User: The target is a bacterial DUF5615 domain-containing protein.

Target sequence: MKFLLDHDVPDDVVFTLDALGHSVTRLREALPIGSSDEAVLRYAGTQGLVLMTCNRDDFLEAAKTISHAGLIVLVRRRSRALERAALVGLLDNAGETGIRGNINFA

Starting minibinder: SAENQEVLNYAFKLIEGFAEALELGLPKTPVGLVLAFKQLIKLMEKDPELKASYERKKAAVAGTMTGKVVDEMMKLAKQ

Predicted starting complex, target first:
């Protein structure tokens, strides 16, 4: 799948997704600094990018009215290793069908 | 154990997010949440303190959307 990573997503997630054969774009590489959550979500939708963020409040409200290709909210755990295992487990069990156009928490 | 309590805390964080998505009418799948609850059920069978903690958290959200999601996830996780 193709992912767009919000500013708050740690850089090691890029390595994790790349190792699984996914395409990753950092938000700062795709849109101007200060772009609204709505602009980000629209861009992700038009490009077929699944948006990934650590901050659910930024995007859940916008997703109410804006079509998107999928949203994954990363939930804090007691270690980065556990957070990455949860992300991998979500991707494995939901597959592209469960992720595209849906909101998932990991 | 502290690790078991972390599994419980994580599961309820996922519940809160899922309940918010439901209240907003957003498309979502329960896969990660069902997986967390299956793990939680197994741990509660072996850890009475964890079971007690679960019952307290469930009681705290009773009658809310969050509580409804807890009930549904428990049902799905036992299938």
């Amino acid at each position: 799948m193709k992912f767009l990573l919000d500013h708050d997503v740690p850089d090691d997630v890029v390595f994790t997704l790349d190792a699984l054969g996914h395409s990753v774009t950092r938000l700062r590489e795709a849109l101007p600094i200060g772009s609204s959550d709505e602009a980000v979500l629209r861009y992700a939708g038009t490009q077929g990018l699944v948006l990934m963020t650590c901050n659910r409040d930024d995007f859940l409200e916008a997703a109410k009215t804006i079509s998107h290709a999928g949203l994954i909210v990363l939930v804090r755990r007691r270690s980065r290793a556990l957070e990455r295992a949860a992300l991998v487990g979500l991707l494995d069990n939901a597959g592209e069908t469960g992720i595209r156009g849906n909101i998932n928490f990991a | 154990s502290a690790e078991n309590q972390e599994v419980l805390n994580y599961a309820f964080k996922l519940i809160e997010g899922f309940a918010e998505a439901l209240e907003l009418g957003l498309p979502k799948t329960p896969v990660g949440l069902v997986l967390a609850f299956k793990q939680l059920i197994k741990l509660m069978e072996k850890d009475p303190e964890l079971k007690a903690s679960y019952e307290r958290k469930k009681a705290a959200v009773a009658g809310t959307m969050t509580g409804k999601v807890v009930d549904e996830m428990m049902k799905l996780a036992k299938q």

All structures and binding effects here are computed predictions, not experimental measurements. What does the first step, L24F in the binder's helix 1, do?

Expert: L24F is a poorer predicted binder, so the start remains the parent, the best design so far. L24 rests against target L60 and K64. A rigid ring may fit less well there, but the variant has no reliable pose to confirm that.

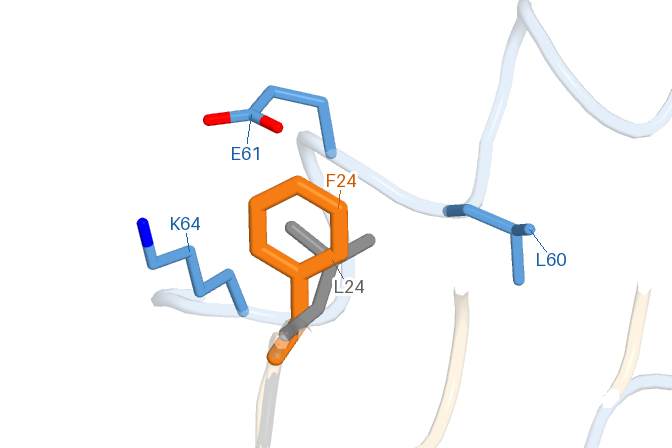
L24F overlaid on the parent's pose, with the old side chain gray, the new one orange and target L60, E61 and K64 blue. Only one of the repeated predictions is pictured each time, with dashes for its possible hydrogen bonds; some don't hold up in repeat predictions, and the text doesn't count them.

User: What about Y10M+P27L?

Expert: This pair also gives a poorer predicted binder. In the parent, Y10 on helix 1 lies against target V75, R77 and A106, while loop residue P27 shares a backbone hydrogen bond with target I103. The variant cannot be placed confidently, and neither substitution can be singled out.

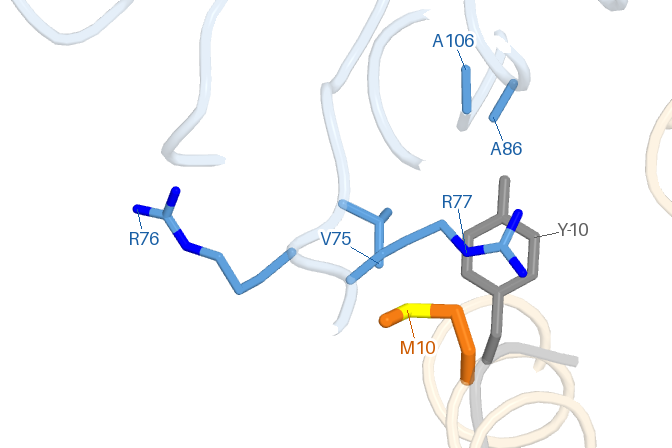
Y10M overlaid on the parent's pose, near target V75, R77 and A106.

User: And E6D+L24K?

Expert: Again the result is a poorer predicted binder. E6 normally touches target R78, and L24 meets target L60 and K64. Shortening the acid or placing a positive charge near K64 could each hurt, though the new contacts are uncertain.

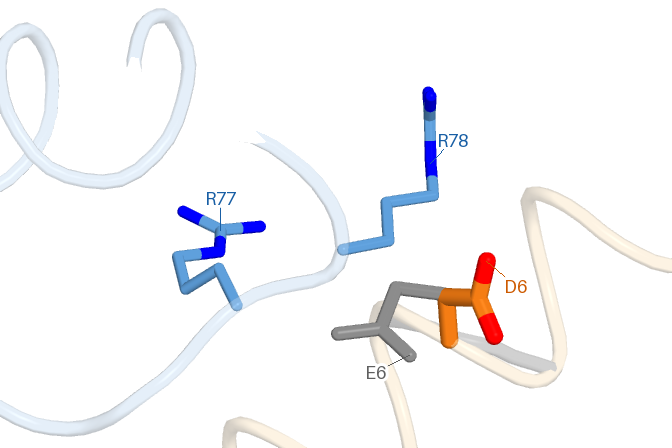
E6D overlaid on the parent's pose, beside target R77 and R78.

User: How does L35I, in helix 2, fare?

Expert: It makes a poorer predicted binder. L35 leans on target N93. Isoleucine branches closer to the backbone and may suit this helical position less well, but no dependable pose supports an explanation.

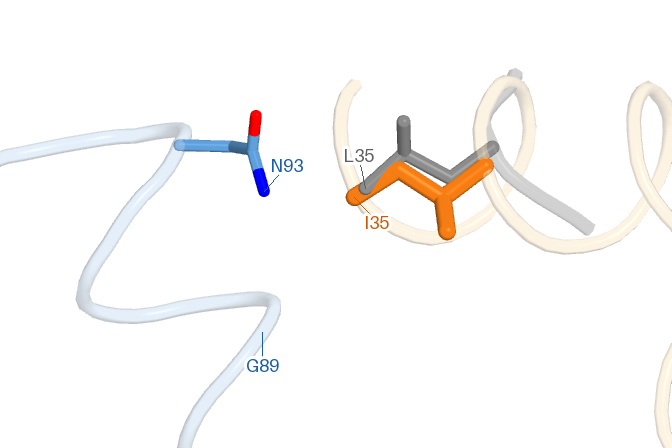
L35I beside target G89 and N93.

User: What happens with E20Y+K28Y?

Expert: The variant is a far better predicted binder and becomes the parent. On helix 1, E20 forms a salt bridge with target R56 but sits near the like-charged D57. Y20 instead lies along target D57 and L60 and hydrogen-bonds to E61, plausibly relieving repulsion while covering more surface. In the loop, Y28 only grazes target I103, which K28 contacts more fully.

Binder F18, A21 and L24 gain contacts with target F105, L60 and E61, respectively, while P27 loses its backbone bond and T29 leaves target G98. The improvement belongs to the pair.

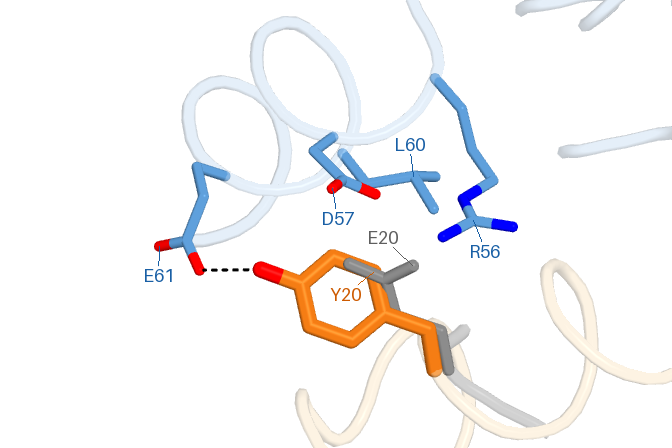
E20Y among target R56, D57, L60 and E61.

User: What does V31Y do in helix 2?

Expert: Predicted binding is essentially unchanged, and the parent stays. V31 touches target L90, N93 and A94. Tyrosine exchanges L90 for G98, apparently an even trade.

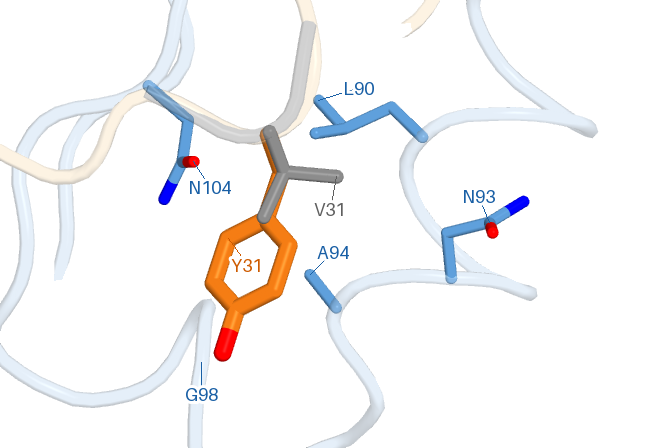
V31Y with target L90, N93, A94 and G98.

User: And E6D+A21G, both in helix 1?

Expert: That is a far poorer predicted binder. D6 keeps the parent's salt bridge to target R77 but loses the hydrogen bond to the R78 backbone. Glycine removes the methyl group that meets target L60 and may also loosen the helix. Either substitution could be responsible.

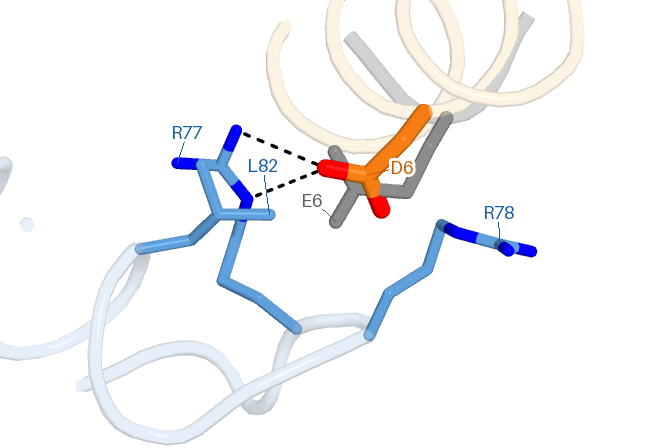
E6D near target R77, R78 and L82.

User: How about A2S+Y10A?

Expert: This step also yields a much poorer predicted binder. Near the beginning of helix 1, S2 hydrogen-bonds to target R78, which A2 scarcely reaches. However, A10 gives up the ring's packing against target V75, R77 and A106, and binder E6 loses its salt bridge. The new bond seems insufficient to offset those losses.

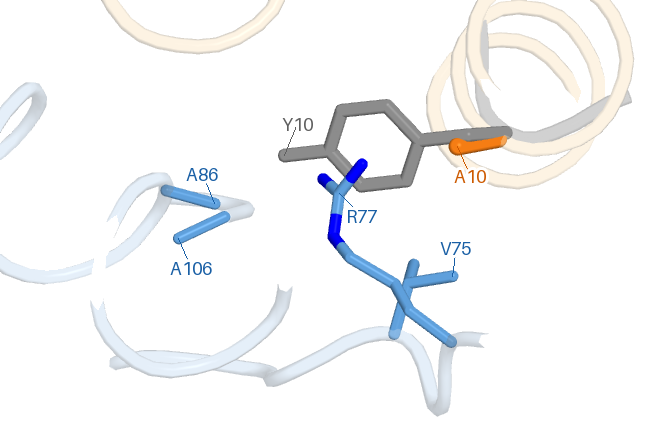
Y10A with target V75, R77 and A106.

User: What comes of F18Y+T29N?

Expert: The pair makes a better predicted binder and is carried forward. Either ring at position 18, in helix 1, contacts target F105. In the loop, N29 keeps threonine's contacts with target N102 and I103 but trades a hydrogen bond to N104 for one to the G98 backbone.

Binder P27 and Y28 engage target I103 again, while L14, A21 and L24 lose some packing. A better-seated loop may explain the gain, although neither substitution is tested alone.

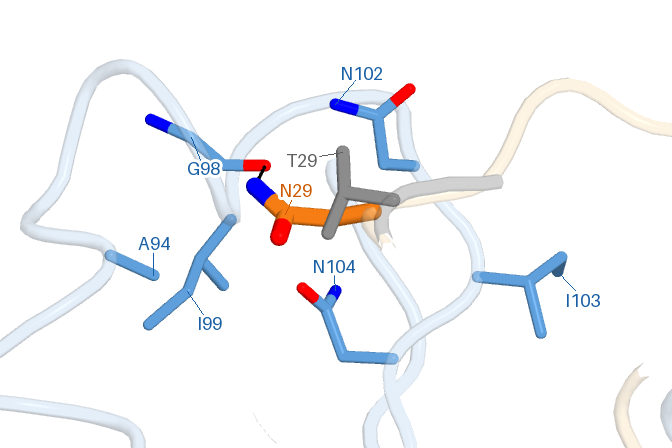
T29N among target G98, N102, I103 and N104.

User: What about Y18E+P27K?

Expert: It is a comparable predicted binder and is not kept. E18 largely lets go of target F105, while K27 preserves the backbone bond to target I103 and adds contact with N102. That bond uses main-chain atoms, which may be why it survives without proline.

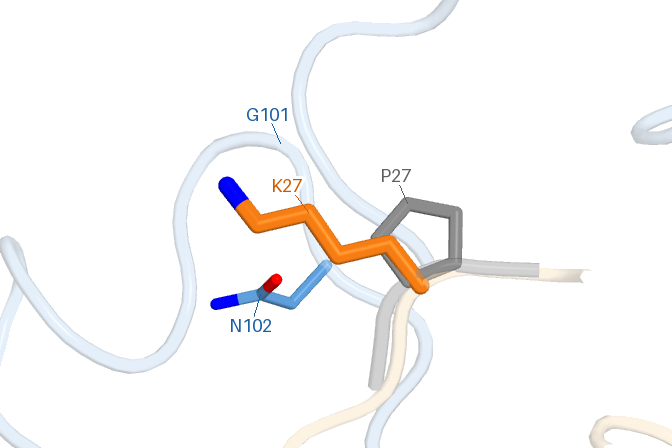
P27K beside target G101 and N102.

User: And L14F, in helix 1?

Expert: L14F produces a far poorer predicted binder. Phenylalanine retains leucine's contacts with target V75 and F105 and adds A106. Yet binder Y10 loses A106, and E6 shifts its salt bridge from target R77 to R78 and loses its hydrogen bond to the backbone there. The larger ring probably disturbs how the helix sits.

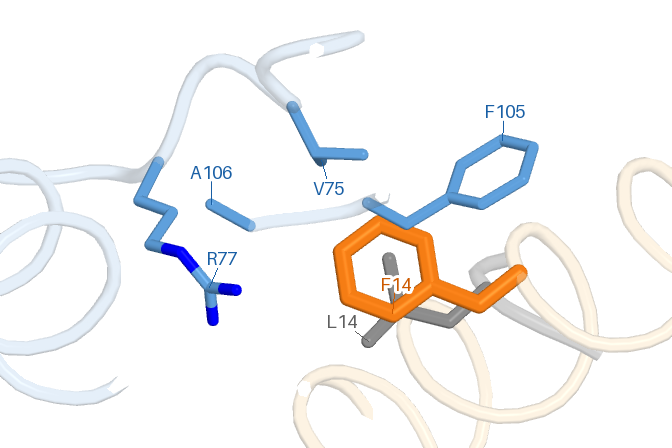
L14F with target V75, R77, F105 and A106.

User: What is the effect of N29S+V31D?

Expert: A much poorer predicted binder results. S29 hydrogen-bonds to target N104 in place of G98, and binder P27 loses its backbone bond. D31 keeps target A94 but leaves L90 and N93. A charge on this partly nonpolar patch may be costly, but its effect cannot be separated from the loop change.

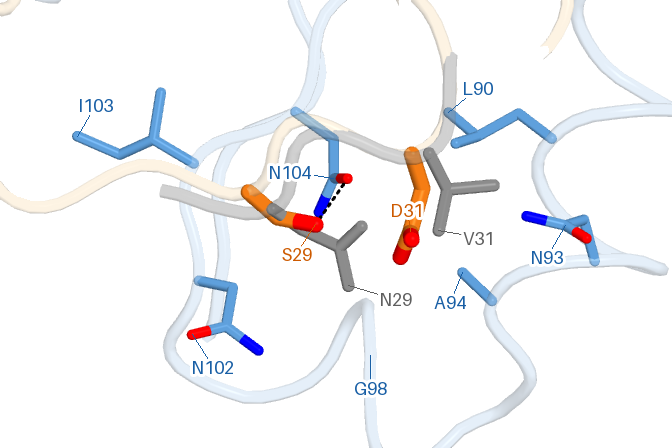
N29S+V31D near target L90, N93, A94, G98 and N104.

User: What does Y18E do alone?

Expert: Predicted binding stays about level, so the parent is retained. Contact with target F105 mostly disappears, and binder N29 gains a hydrogen bond to target N104. The ring at position 18 appears dispensable.

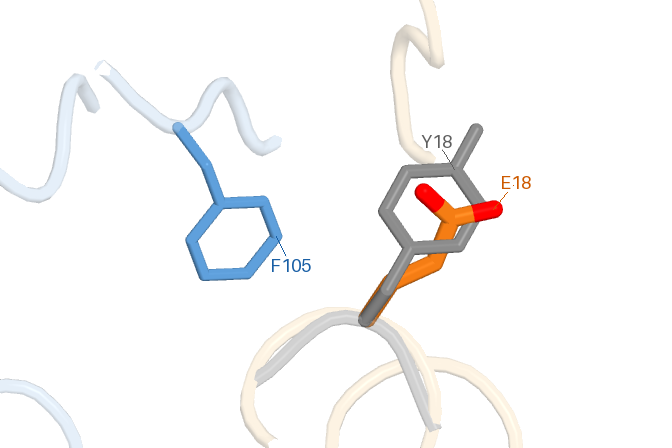
Y18E beside target F105.

User: And Y18F+N29F?

Expert: Together they give a poorer predicted binder. F18 still meets target F105. F29 spreads across target A94, G98, N102 and N104, but its side chain cannot hydrogen-bond to G98. Binder Y28 and V31 also lose packing, suggesting that the ring crowds its neighbors.

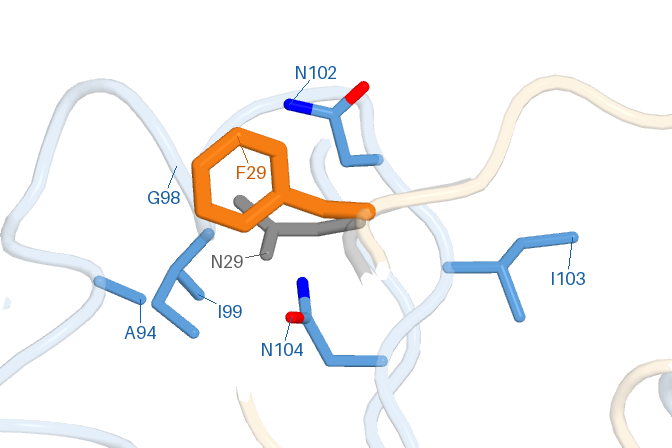
N29F among target A94, G98, N102 and N104.

User: How does K13E, in helix 1, compare?

Expert: It is neither a better nor a poorer predicted binder, and K13 stays. Both side chains touch target V75, presumably through their hydrocarbon portions, so charge seems to matter little here.

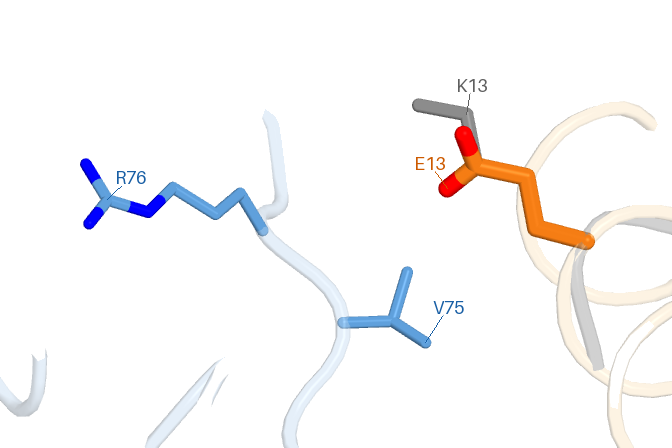
K13E near target V75 and R76.

User: What about L35Y?

Expert: The variant is a poorer predicted binder. Leucine contacts target G89 and N93, whereas tyrosine keeps only N93, and binder V31 loses target L90. Taken with L35I, this suggests that the site favors leucine's particular shape.

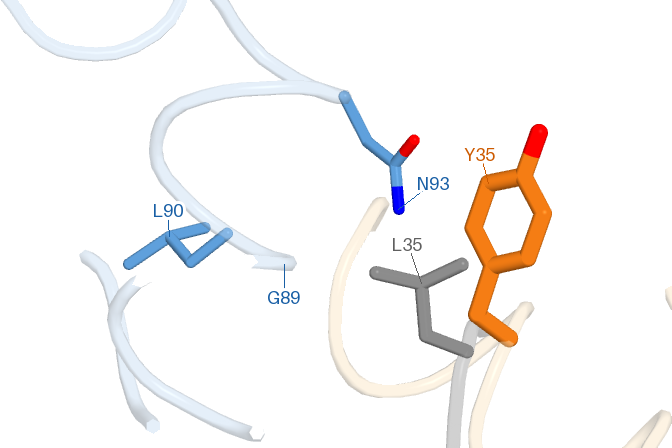
L35Y with target G89, L90 and N93.

User: And Y28T, in the loop?

Expert: Y28T is a better predicted binder and becomes the parent. Tyrosine rests on target I103, while threonine merely brushes N102 and I103, so the local contacts do not explain the gain. Elsewhere, binder L14 gains target A106 and binder L33 gains target F105, perhaps because the interface settles differently.

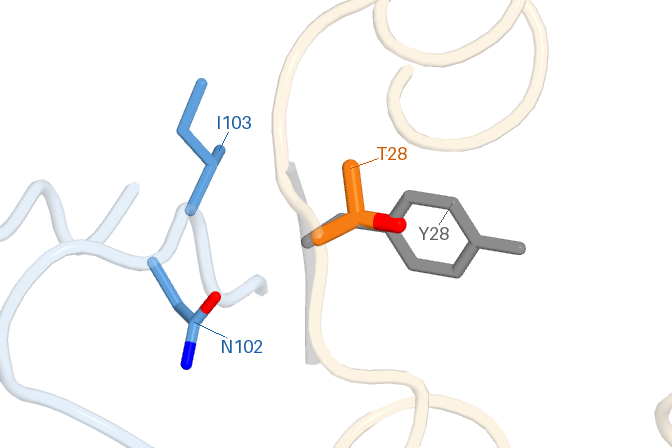
Y28T beside target N102 and I103.

User: What happens with Y18M+Y20K?

Expert: This is a similar predicted binder, leaving the parent in place. M18 maintains contact with target F105. K20 still lies against target D57 and L60, with a salt bridge to D57 replacing the hydrogen bond to E61. Like tyrosine, lysine seems to offer both packing and a partner for an acid.

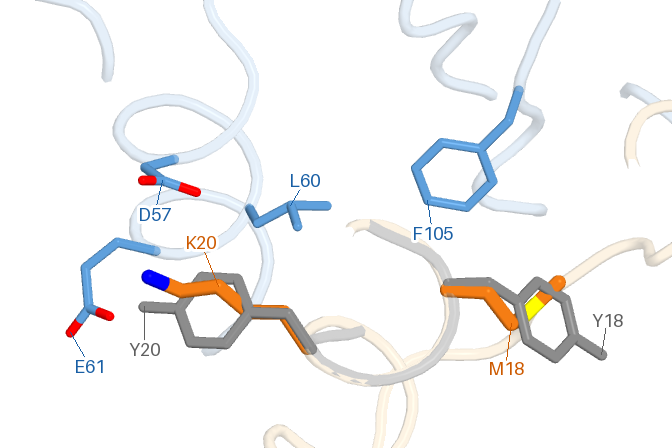
Y18M+Y20K with target D57, L60, E61 and F105.

User: And V7W+A21W, in helix 1?

Expert: They make a poorer predicted binder and are not kept. Position 7 hardly reaches the target with either side chain. W21 extends beyond alanine's contact with target L60 to R56, A63, L71, I103 and F105, and hydrogen-bonds to the R56 backbone. However, binder Y20 loses target D57 and E61, and binder L26 loses L60, so the added bulk may displace useful interactions.

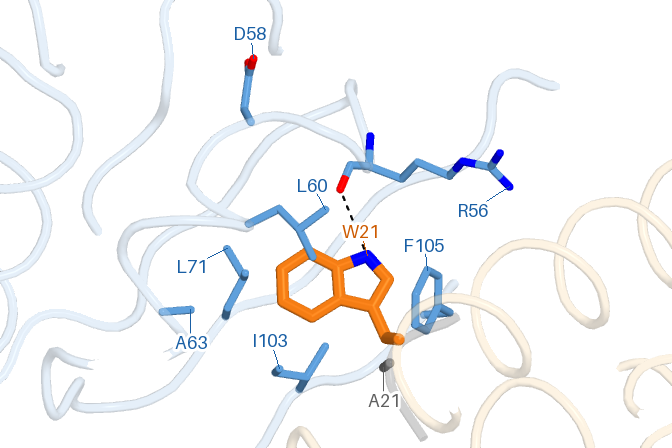
A21W among target R56, L60, A63, L71, I103 and F105.

User: Which design ranks highest overall?

Expert: The parent after Y28T, a far better predicted binder than the start, from which it differs by F18Y+E20Y+K28T+T29N.

Its sequence: SAENQEVLNYAFKLIEGYAYALELGLPTNPVGLVLAFKQLIKLMEKDPELKASYERKKAAVAGTMTGKVVDEMMKLAKQ

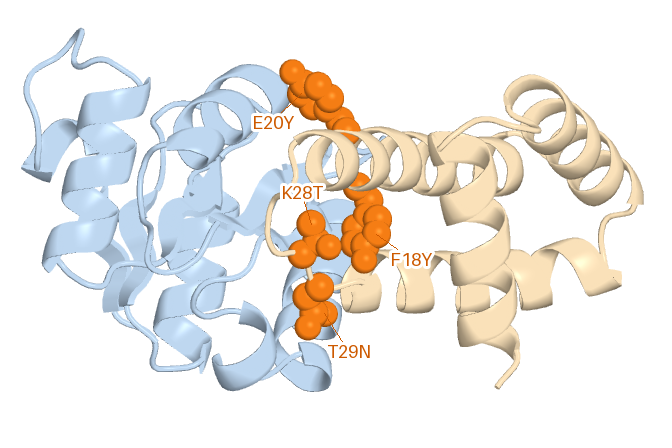
The final complex, with the target pale blue, the binder pale orange and side chains that differ from the start as orange spheres.

User: What does this target want from a binder?

Expert: The predictions favor well-fitted nonpolar side chains, with binder Y10 and L14 over target V75 and A106, L24 and L26 against target L60 and K64, and V31 and L35 around target N93.

Their preferred polar contacts come from steps with paired substitutions and are less certain. Binder E6 reaches target R77 and the R78 backbone, tyrosine or perhaps lysine at position 20 suits the acidic patch at target D57 and E61, and N29 sits by target G98 while the loop backbone bonds to I103. Threonine outranks tyrosine at binder position 28, and positions 13 and 18 appear tolerant.

The predictions argue against phenylalanine at 14 or 24 and isoleucine or tyrosine at 35. More tentatively, they disfavor removing the ring at 10, shortening E6, placing an acid at 20 or 31, and replacing A21 with glycine or tryptophan.